# A helical minibinder at the loops of a DUF302 protein

The binder covers a surface of loops and short stretches of strand on a DUF302 domain-containing protein from Hyphomicrobiales, where exposed backbone lies among charged and hydrophobic side chains.

Target sequence: MTRALAMSLAALLLTSATALSQPLTTVESRFAVKETSDRLAAELEKRGIRIAARIDHAAAAKAVGLEMLATEVILFGNPRLGTPLMLAQPSVAIELPMKMLVWQDATGKVTIGYTPPSALKERHQITGQDEPLTAMAGALAGLAKAAGGQ

Starting binder: SDEALREFERRLRELKDEAEEQFALAARLARRAGASRGEFRALARKRKKSFRRQARGQAEALQEELGGFSRREMERVLRRIVREYNEKVDELAP

Folding the sequences together gives this model.
């Protein structure tokens, strides 16, 4: 492959990755995945938010003979915030309860990620409900910062 | 107290052991993906940086949680644990 063709292909791949958009809002954590996940769980408990499930993807992979770096998801919900959204647009229920992802990359950097509520509004074409969506966004940001030690 | 410092070291050593396993896994994945020797060395350097930061974060959090030992004692244990991790990474990525 000529140098000019390789450069054109690289530019196309970068453009395609950018066009797929940013799916998550992220915050870097000062802690390893397990500690970050435990801190998130503790913060949810302190705020009276019910944890629906904790998923250890790396453990699940290991159970079927596959390997992956530490990756955990916590599912949690607040019906006071979620119910108005589902009443406005039932399809958003597939996205609830809310969830936060904690993972490390190849370099060992640990990230906390979540779907921004604005993305839920856009994907499900929710009209109105700006106050609960803003409250949800603020709560998610606060939880992520607390869990990551930021 | 000696008890609190021993618990601190035990917890921090568990973090080190997990980090060593995660590095070994990251190295295996990189090798399967065809990483060059230069890419492998860069991975090792970045892993050392990540562990040093995370070990310090956990050490500071544990000192608050447990109490009963000085910052000087915390730093002594932390430096030893980080050094051991770095040596292990160097052993695995010469």
């Amino acid at each position: 492959m000529t140098r000019a063709l390789a450069m054109s292909l690289a530019a196309l791949l970068l453009t395609s990755a950018t066009a797929l958009s940013q799916p998550l809002t992220t915050v870097e954590s000062r802690f390893a995945v397990k500690e970050t996940s435990d801190r998130l769980a503790a913060e949810l408990e302190k705020r009276g938010i019910r944890i629906a499930a904790r998923i250890d993807h790396a453990a699940a992979a290991k159970a079927v003979g596959l390997e992956m770096l530490a990756t955990e998801v916590i599912l949690f919900g607040n019906p006071r915030l979620g119910t108005p959204l589902m009443l406005a647009q039932p399809s958003v229920a597939i996205e609830l309860p809310m969830k936060m992802l904690v993972w490390q990359d190849a370099t060992g950097k640990v990230t906390i990620g979540y779907t921004p509520p604005s993305a839920l509004k856009e994907r499900h074409q929710i009209t109105g409900q700006d106050e609960p969506l803003t409250a949800m966004a603020g709560a998610l940001a606060g939880l992520a910062k607390a869990a990551g030690g930021q | 107290s000696d008890e609190a410092l021993r618990e601190f070291e035990r917890r921090l050593r568990e973090l080190k052991d997990e980090a060593e396993e995660q590095f070994a896994l990251a190295a295996r994945l990189a090798r399967r993906a065809g990483a060059s020797r230069g890419e492998f060395r860069a991975l090792a350097r970045k892993r050392k940086k990540s562990f040093r930061r995370q070990a310090r974060g956990q050490a500071e959090a544990l000192q608050e949680e447990l109490g009963g030992f000085s910052r000087r004692e915390m730093e002594r244990v932390l430096r030893r644990i980080v050094r051991e991790y770095n040596e292990k990474v160097d052993e695995l990525a010469p």

Binder helix 1 lies along the target's Glu67–Ala70 loop. Helix 2 crosses the target's Gln104–Val110 hairpin and continues to its Glu28–Glu35 segment. Each design below is made from the running best and compared with it. All structures and outcomes are computational predictions, and none has been checked by experiment.

## Helices 1 and 2 across the site

The design L15F+L29I+K46F+R53H is predicted to be strongly deleterious. In the starting binder, Lys46 rests against target Thr107 and Arg53 forms a salt bridge with target Glu28, while both leucines are peripheral. The variant cannot be placed reliably on the target, so its contacts offer no explanation.

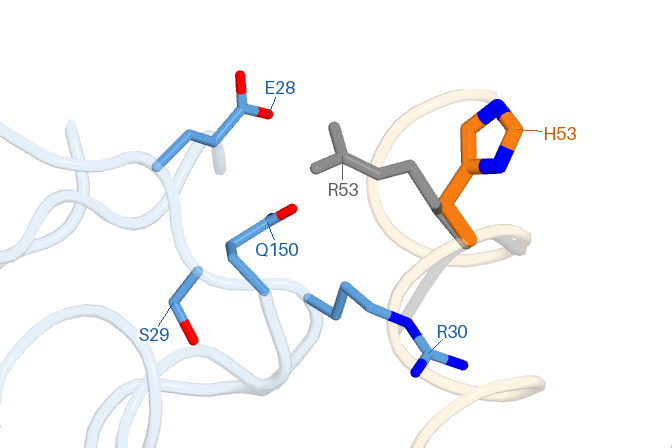
R53H, overlaid on the earlier pose near target Glu28 and Arg30, with the old side chain gray, the new one orange and target residues blue. In every panel, a dashed line is a polar contact in that particular model; the text goes by what most predictions agree on, which may be fewer bonds.

L25I is computed to be favorable and becomes the running best. Binder Leu25 lies against target Glu67, Met68 and Leu69, and isoleucine keeps the Glu67 and Leu69 contacts. Its branching nearer the backbone may fit this loop better, but no new contact accounts for the gain.

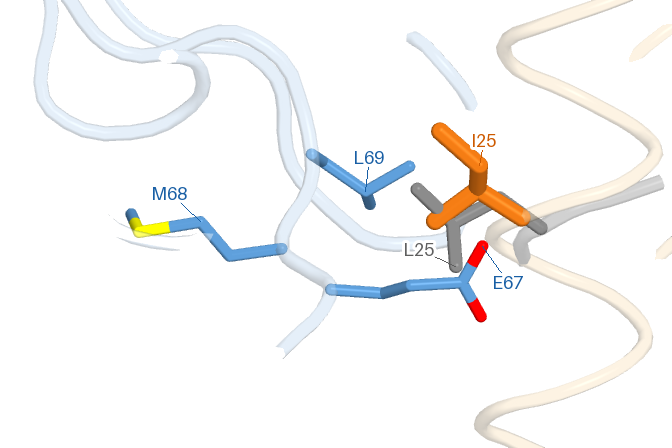
L25I beside target Glu67, Met68 and Leu69.

R47A+S50R+Q54R+G57A is expected to hurt badly. Binder Arg47 hydrogen-bonds to target Gln104 and the backbone of Asp105 and Ala106, which alanine cannot do. The new Arg50 pairs with target Glu28 while binder Arg53 loses that partner, and binder Gln22 loses its bond to target Gln104. Extra contact from Arg54 and Ala57, with target Ala32 and Arg30 respectively, apparently cannot make up for the lost hairpin bonds.

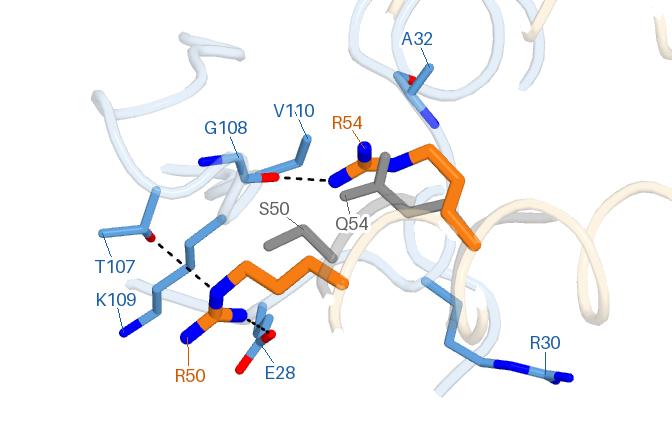
Q54R and S50R among target Glu28, Arg30, Ala32 and Thr107–Val110.

E18K+L29Y+K46P+R53E is computed to be highly unfavorable. Binder Tyr29 gains a hydrogen bond to the backbone of target Glu67, but binder Arg32 loses its salt bridge there, and position 18 stays marginal. Glu53 replaces an attraction to target Glu28 with a like charge. Pro46 still meets target Thr107 but may distort helix 2, so several causes are plausible.

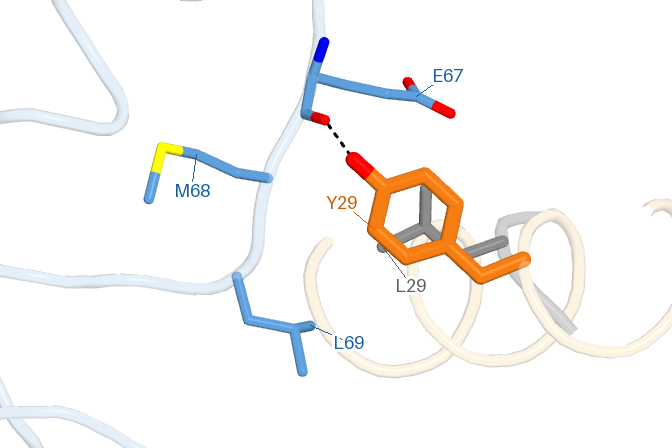
L29Y next to target Glu67, Met68 and Leu69.

L43I+Q54N is predicted to be beneficial, and both changes join L25I in the running best. Binder Gln54 hydrogen-bonds to the backbone of target Gly108. The shorter Asn54 bonds to the target's Arg30 backbone instead, keeping contact with Phe31 and adding Ala32. Ile43 has less contact with target Ala106 than leucine does. The asparagine is the likelier source of the gain, though the pair is not separated.

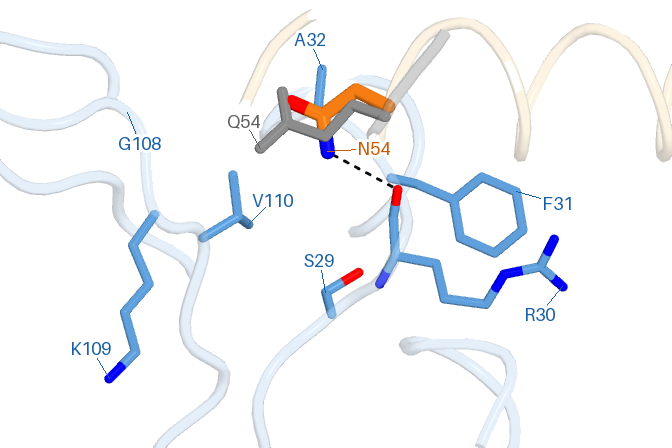
Q54N between target Arg30–Ala32 and Gly108–Val110.

I25Y+E60W is expected to hurt severely. In the running best, Ile25 fits against target Glu67, Met68 and Leu69, and Glu60 pairs with target Arg30. No dependable binding position emerges for the variant. The large rings may crowd the interface, and tryptophan cannot supply the salt bridge.

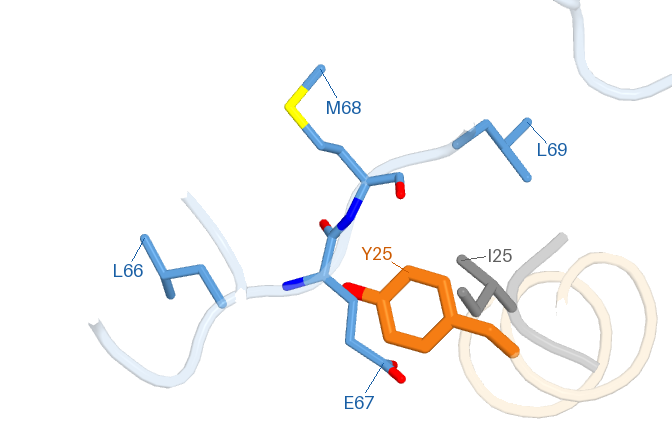
I25Y, overlaid on the earlier pose, against target Leu66–Leu69.

R28H+L29V+R32D+R47L is predicted to be very deleterious. It removes binder Arg28 and Arg32, which pair with target Glu67, along with the Arg47 side chain that bonds to the hairpin. The resulting complex is too uncertain to read, but losing those polar links and placing aspartate near Glu67 could both contribute.

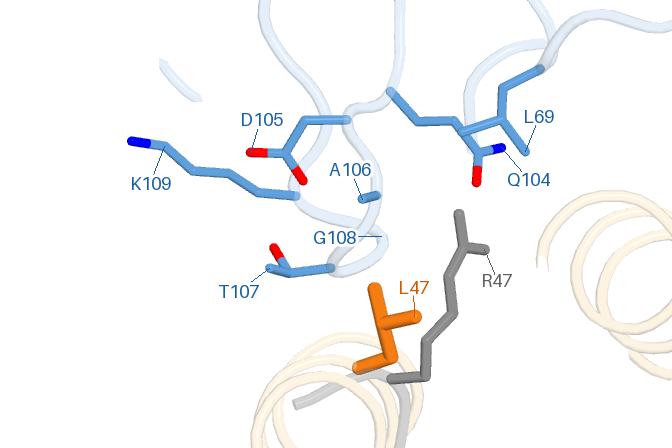
R47L, overlaid on the earlier pose, near target Leu69 and Gln104–Lys109.

R28H+N54Q+E60D+A61M is computed to be unfavorable. Neither His28 nor binder Arg32 now forms a salt bridge with target Glu67, and Gln54 switches from the target's Arg30 backbone back to Gly108. Asp60 preserves the pairing with target Arg30, and Met61 reaches target Glu35. The losses at positions 28 and 54 are therefore the likelier costs.

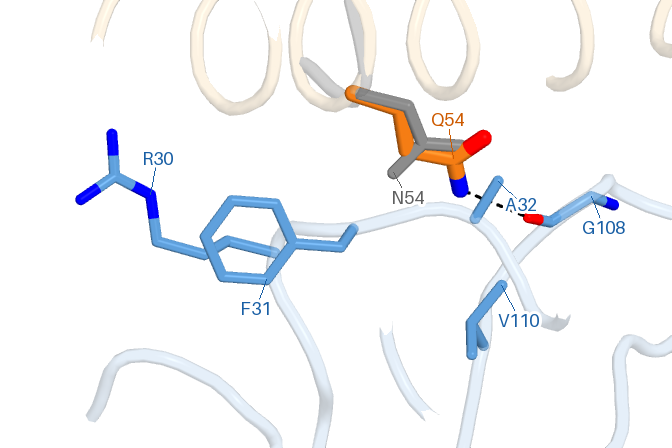
N54Q near target Arg30, Phe31, Ala32 and Gly108, with the old binder overlaid on the new pose.

## Polar contacts and the helix behind them

R53Y is predicted to be neutral and is not carried forward. Tyrosine keeps the contact with target Arg30 but gives up the salt bridge to target Glu28, and binder Asn54 loses contact with target Ala32. The bridge seems dispensable, at least with an aromatic ring in its place.

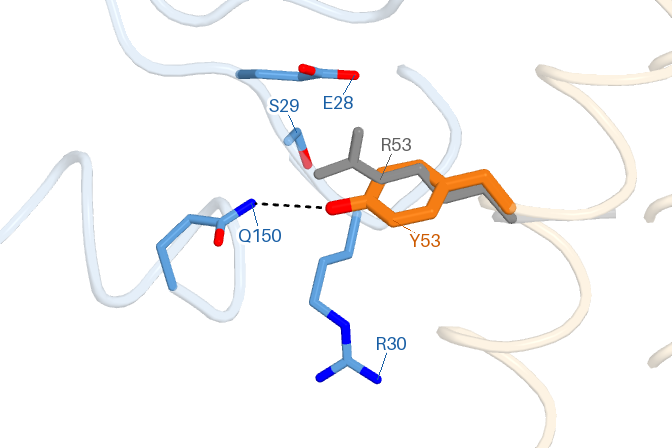
R53Y beside target Glu28, Ser29 and Arg30.

On its own, Q22N is expected to hurt. Binder Gln22 spans the target's loop and hairpin, hydrogen-bonding to the Ala70 backbone and to Gln104. Asparagine still touches Gln104 but makes neither bond, probably because its amide falls short in this pose.

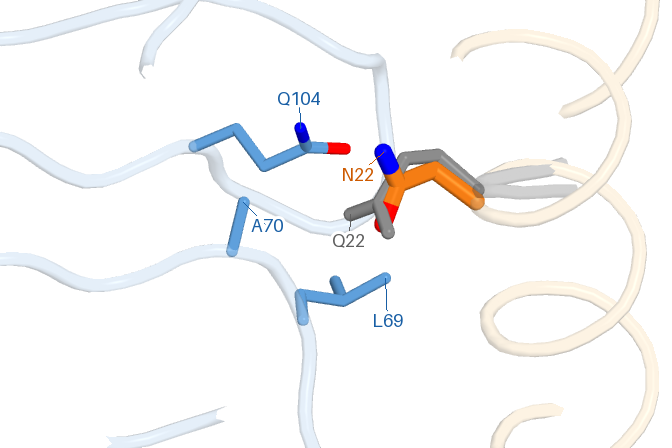
Q22N facing target Leu69, Ala70 and Gln104.

V77I is predicted to be neutral, so the running best stands. The position lies on binder helix 3, where neither valine nor isoleucine makes lasting contact with the target.

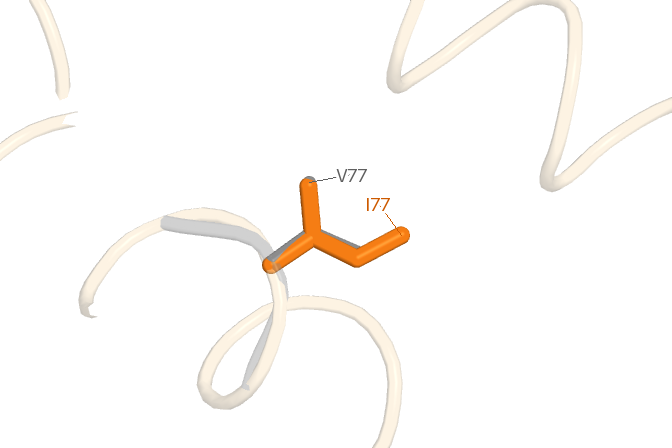
V77I, with no target residue near enough to show.

E21G+Q22S+R53L+E60Q is computed to be strongly unfavorable. Ser22 bonds to target Gln104 but no longer reaches Ala70. Leu53 loses the salt bridge to target Glu28, and Gln60 reduces the one with target Arg30 to a hydrogen bond. Binder Arg47 trades its bond to target Gln104 for a backbone bond with Thr107. Glu21 only grazes target Lys62, but glycine there may loosen helix 1.

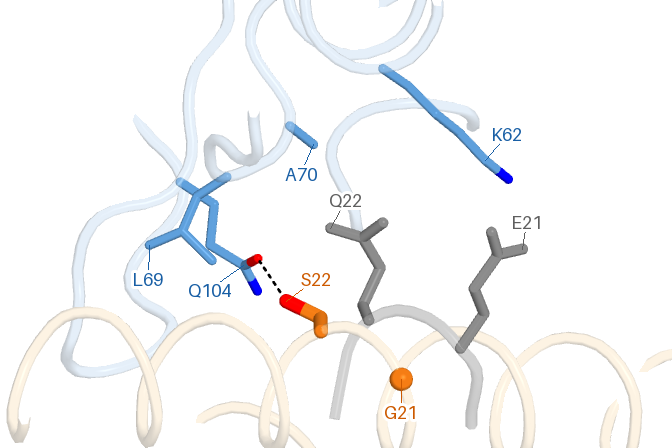
Q22S and E21G with target Lys62, Leu69, Ala70 and Gln104.

S50N is predicted to make no appreciable difference and is not adopted here. Serine and asparagine both hydrogen-bond to the backbone of target Thr107 and sit against Gly108, so either small polar residue appears to serve.

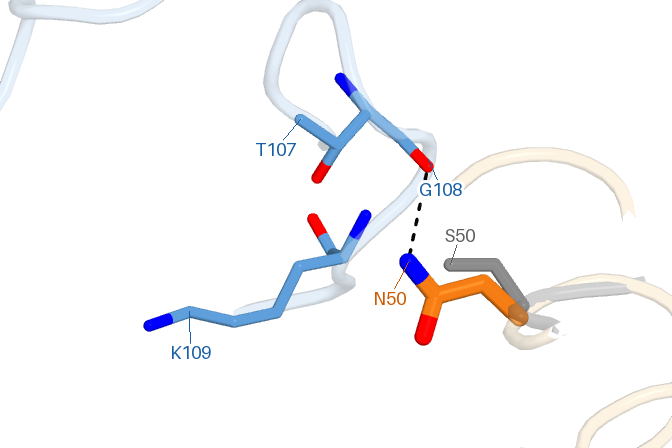
S50N at target Thr107–Lys109, with the old binder overlaid on the new pose.

## The target's Glu67 loop and the neighbouring hairpin

I25V+R28K is predicted to be neutral, leaving the running best unchanged. Val25 retains contact with target Met68 and Leu69, while Lys28 lies against target Glu67 and keeps the salt bridge. Binder Arg32 loses its own bridge, and Ala26 and Arg47 draw away from target Leu69 and Gly108 respectively. A positive partner for Glu67 at position 28 may be enough.

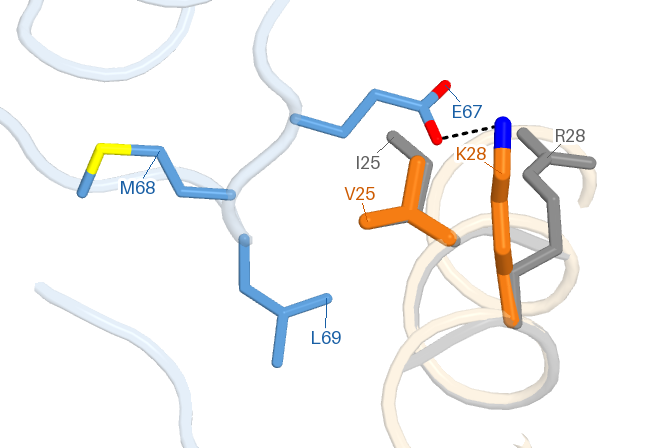
I25V and R28K along target Glu67, Met68 and Leu69.

R28Y is computed to be unfavorable. Tyrosine lies against target Glu67 but cannot pair with its charge, and binder Arg32 loses its bridge too. Binder Ile25 and Ala26 also give up contact with target Glu67 and Leu69 respectively. Set beside the lysine design, this suggests that charge is what matters at position 28.

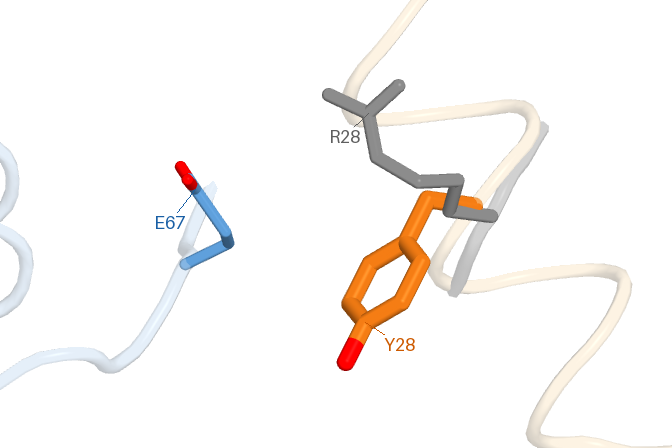
R28Y beside target Glu67.

Q22N+K46G+S50N+Q58L is expected to help, and all four changes enter the running best. Asn22 here keeps the bond to the target's Ala70 backbone and touches Leu69 and Gln104, while Asn50 adds contact with target Lys109. Gly46 and Leu58 largely let go of target Thr107 and Glu35. Meanwhile binder Ile43 settles against target Ala106, and the Arg47 backbone bonds to that of target Thr107.

Alone, Q22N is predicted to be deleterious and S50N neutral, so the gain depends on the other changes or on the combination. Removing the Lys46 side chain may let helix 2 approach the hairpin, but no design isolates that effect.

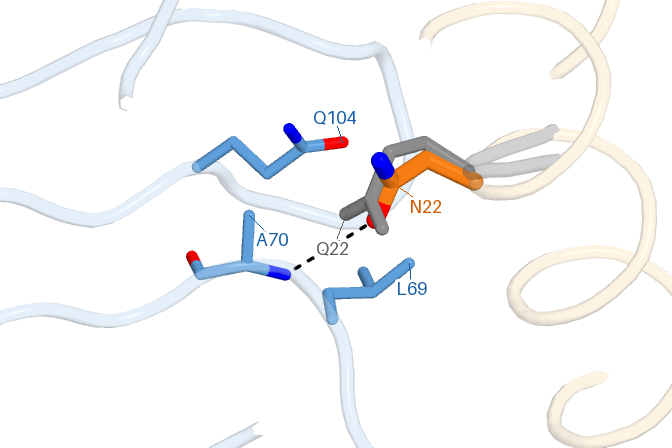
Q22N near target Leu69, Ala70 and Gln104, with the old binder overlaid on the new pose.

R47Q+R53L is predicted to be deleterious. Gln47 retains the bonds to target Ala106 and Thr107 but loses those to Gln104 and Asp105, and Leu53 cannot pair with target Glu28. Binder Asn22 shifts its hydrogen bond from target Ala70 to Gln104, and helix 1 loses some contact with the loop. Since R53Y sheds the Glu28 bridge without penalty, position 47 is the more probable cause.

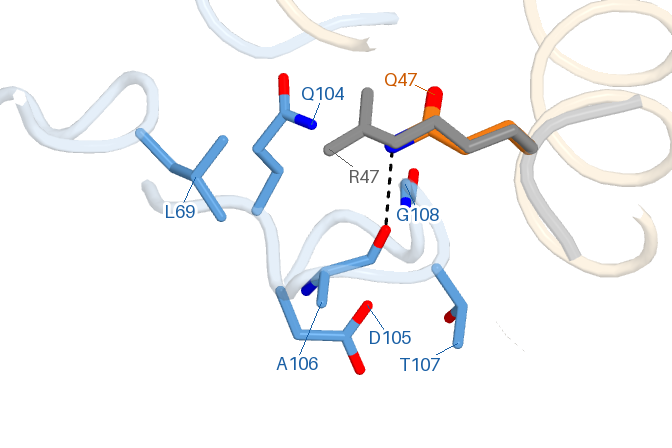
R47Q against target Leu69 and Gln104–Gly108.

L29N is computed to be unfavorable. Binder Leu29 only brushes target Glu67, and asparagine makes no lasting contact, so direct interactions explain little. Binder Ala26 moves from target Leu69 to Ala106, suggesting that leucine helps position helix 1.

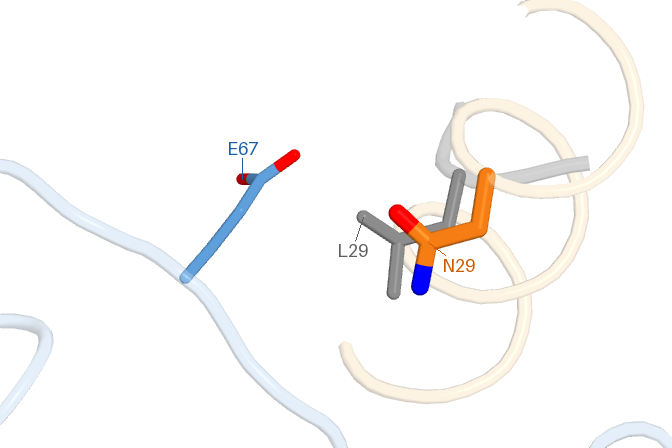
L29N near target Glu67.

## The whole interface

The best design overall carries Q22N+L25I+L43I+K46G+S50N+Q54N+Q58L. It is computed to be far more favorable than the starting binder, and its interface is predicted with confidence.

Final binder: SDEALREFERRLRELKDEAEENFAIAARLARRAGASRGEFRAIARGRKKNFRRNARGLAEALQEELGGFSRREMERVLRRIVREYNEKVDELAP

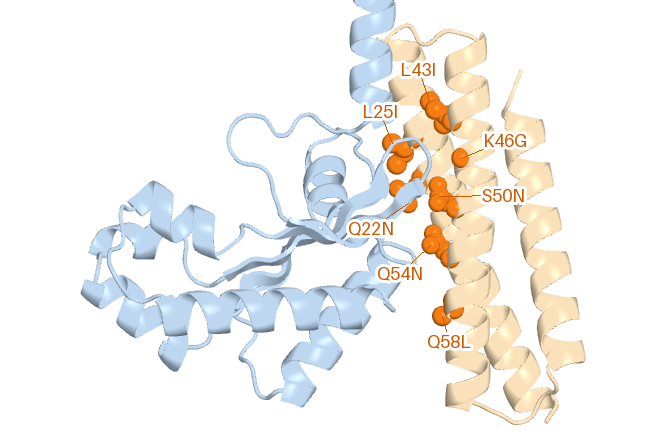
The final complex, with the target pale blue, the binder pale orange and side chains that differ from the start as orange spheres.

At the target's Glu67–Ala70 loop, the predictions favor a branched aliphatic residue at binder position 25, with isoleucine ahead of leucine. They also favor arginine or lysine at 28 to pair with Glu67, and keeping leucine at 29. Position 22 is best served by an amide that reaches the target's Ala70 backbone: glutamine does so in the earlier designs, and asparagine only with accompanying changes.

At the hairpin, the predictions favor binder Arg47, which bonds to target Gln104 and the exposed backbone, together with a small polar residue at 50. Further along helix 2, they favor Asn54 against target Arg30–Ala32 and an acidic residue at 60 facing Arg30, while position 53 accepts arginine or tyrosine. The evidence for 47, 54 and 60 comes only from combined changes.

The predictions argue against removing the charge at binder position 28, replacing Leu29 with asparagine, or shortening Gln22 in isolation. Combinations that replace Arg47, put large rings at 25 and 60, or bring in Pro46 with Glu53 are also best avoided.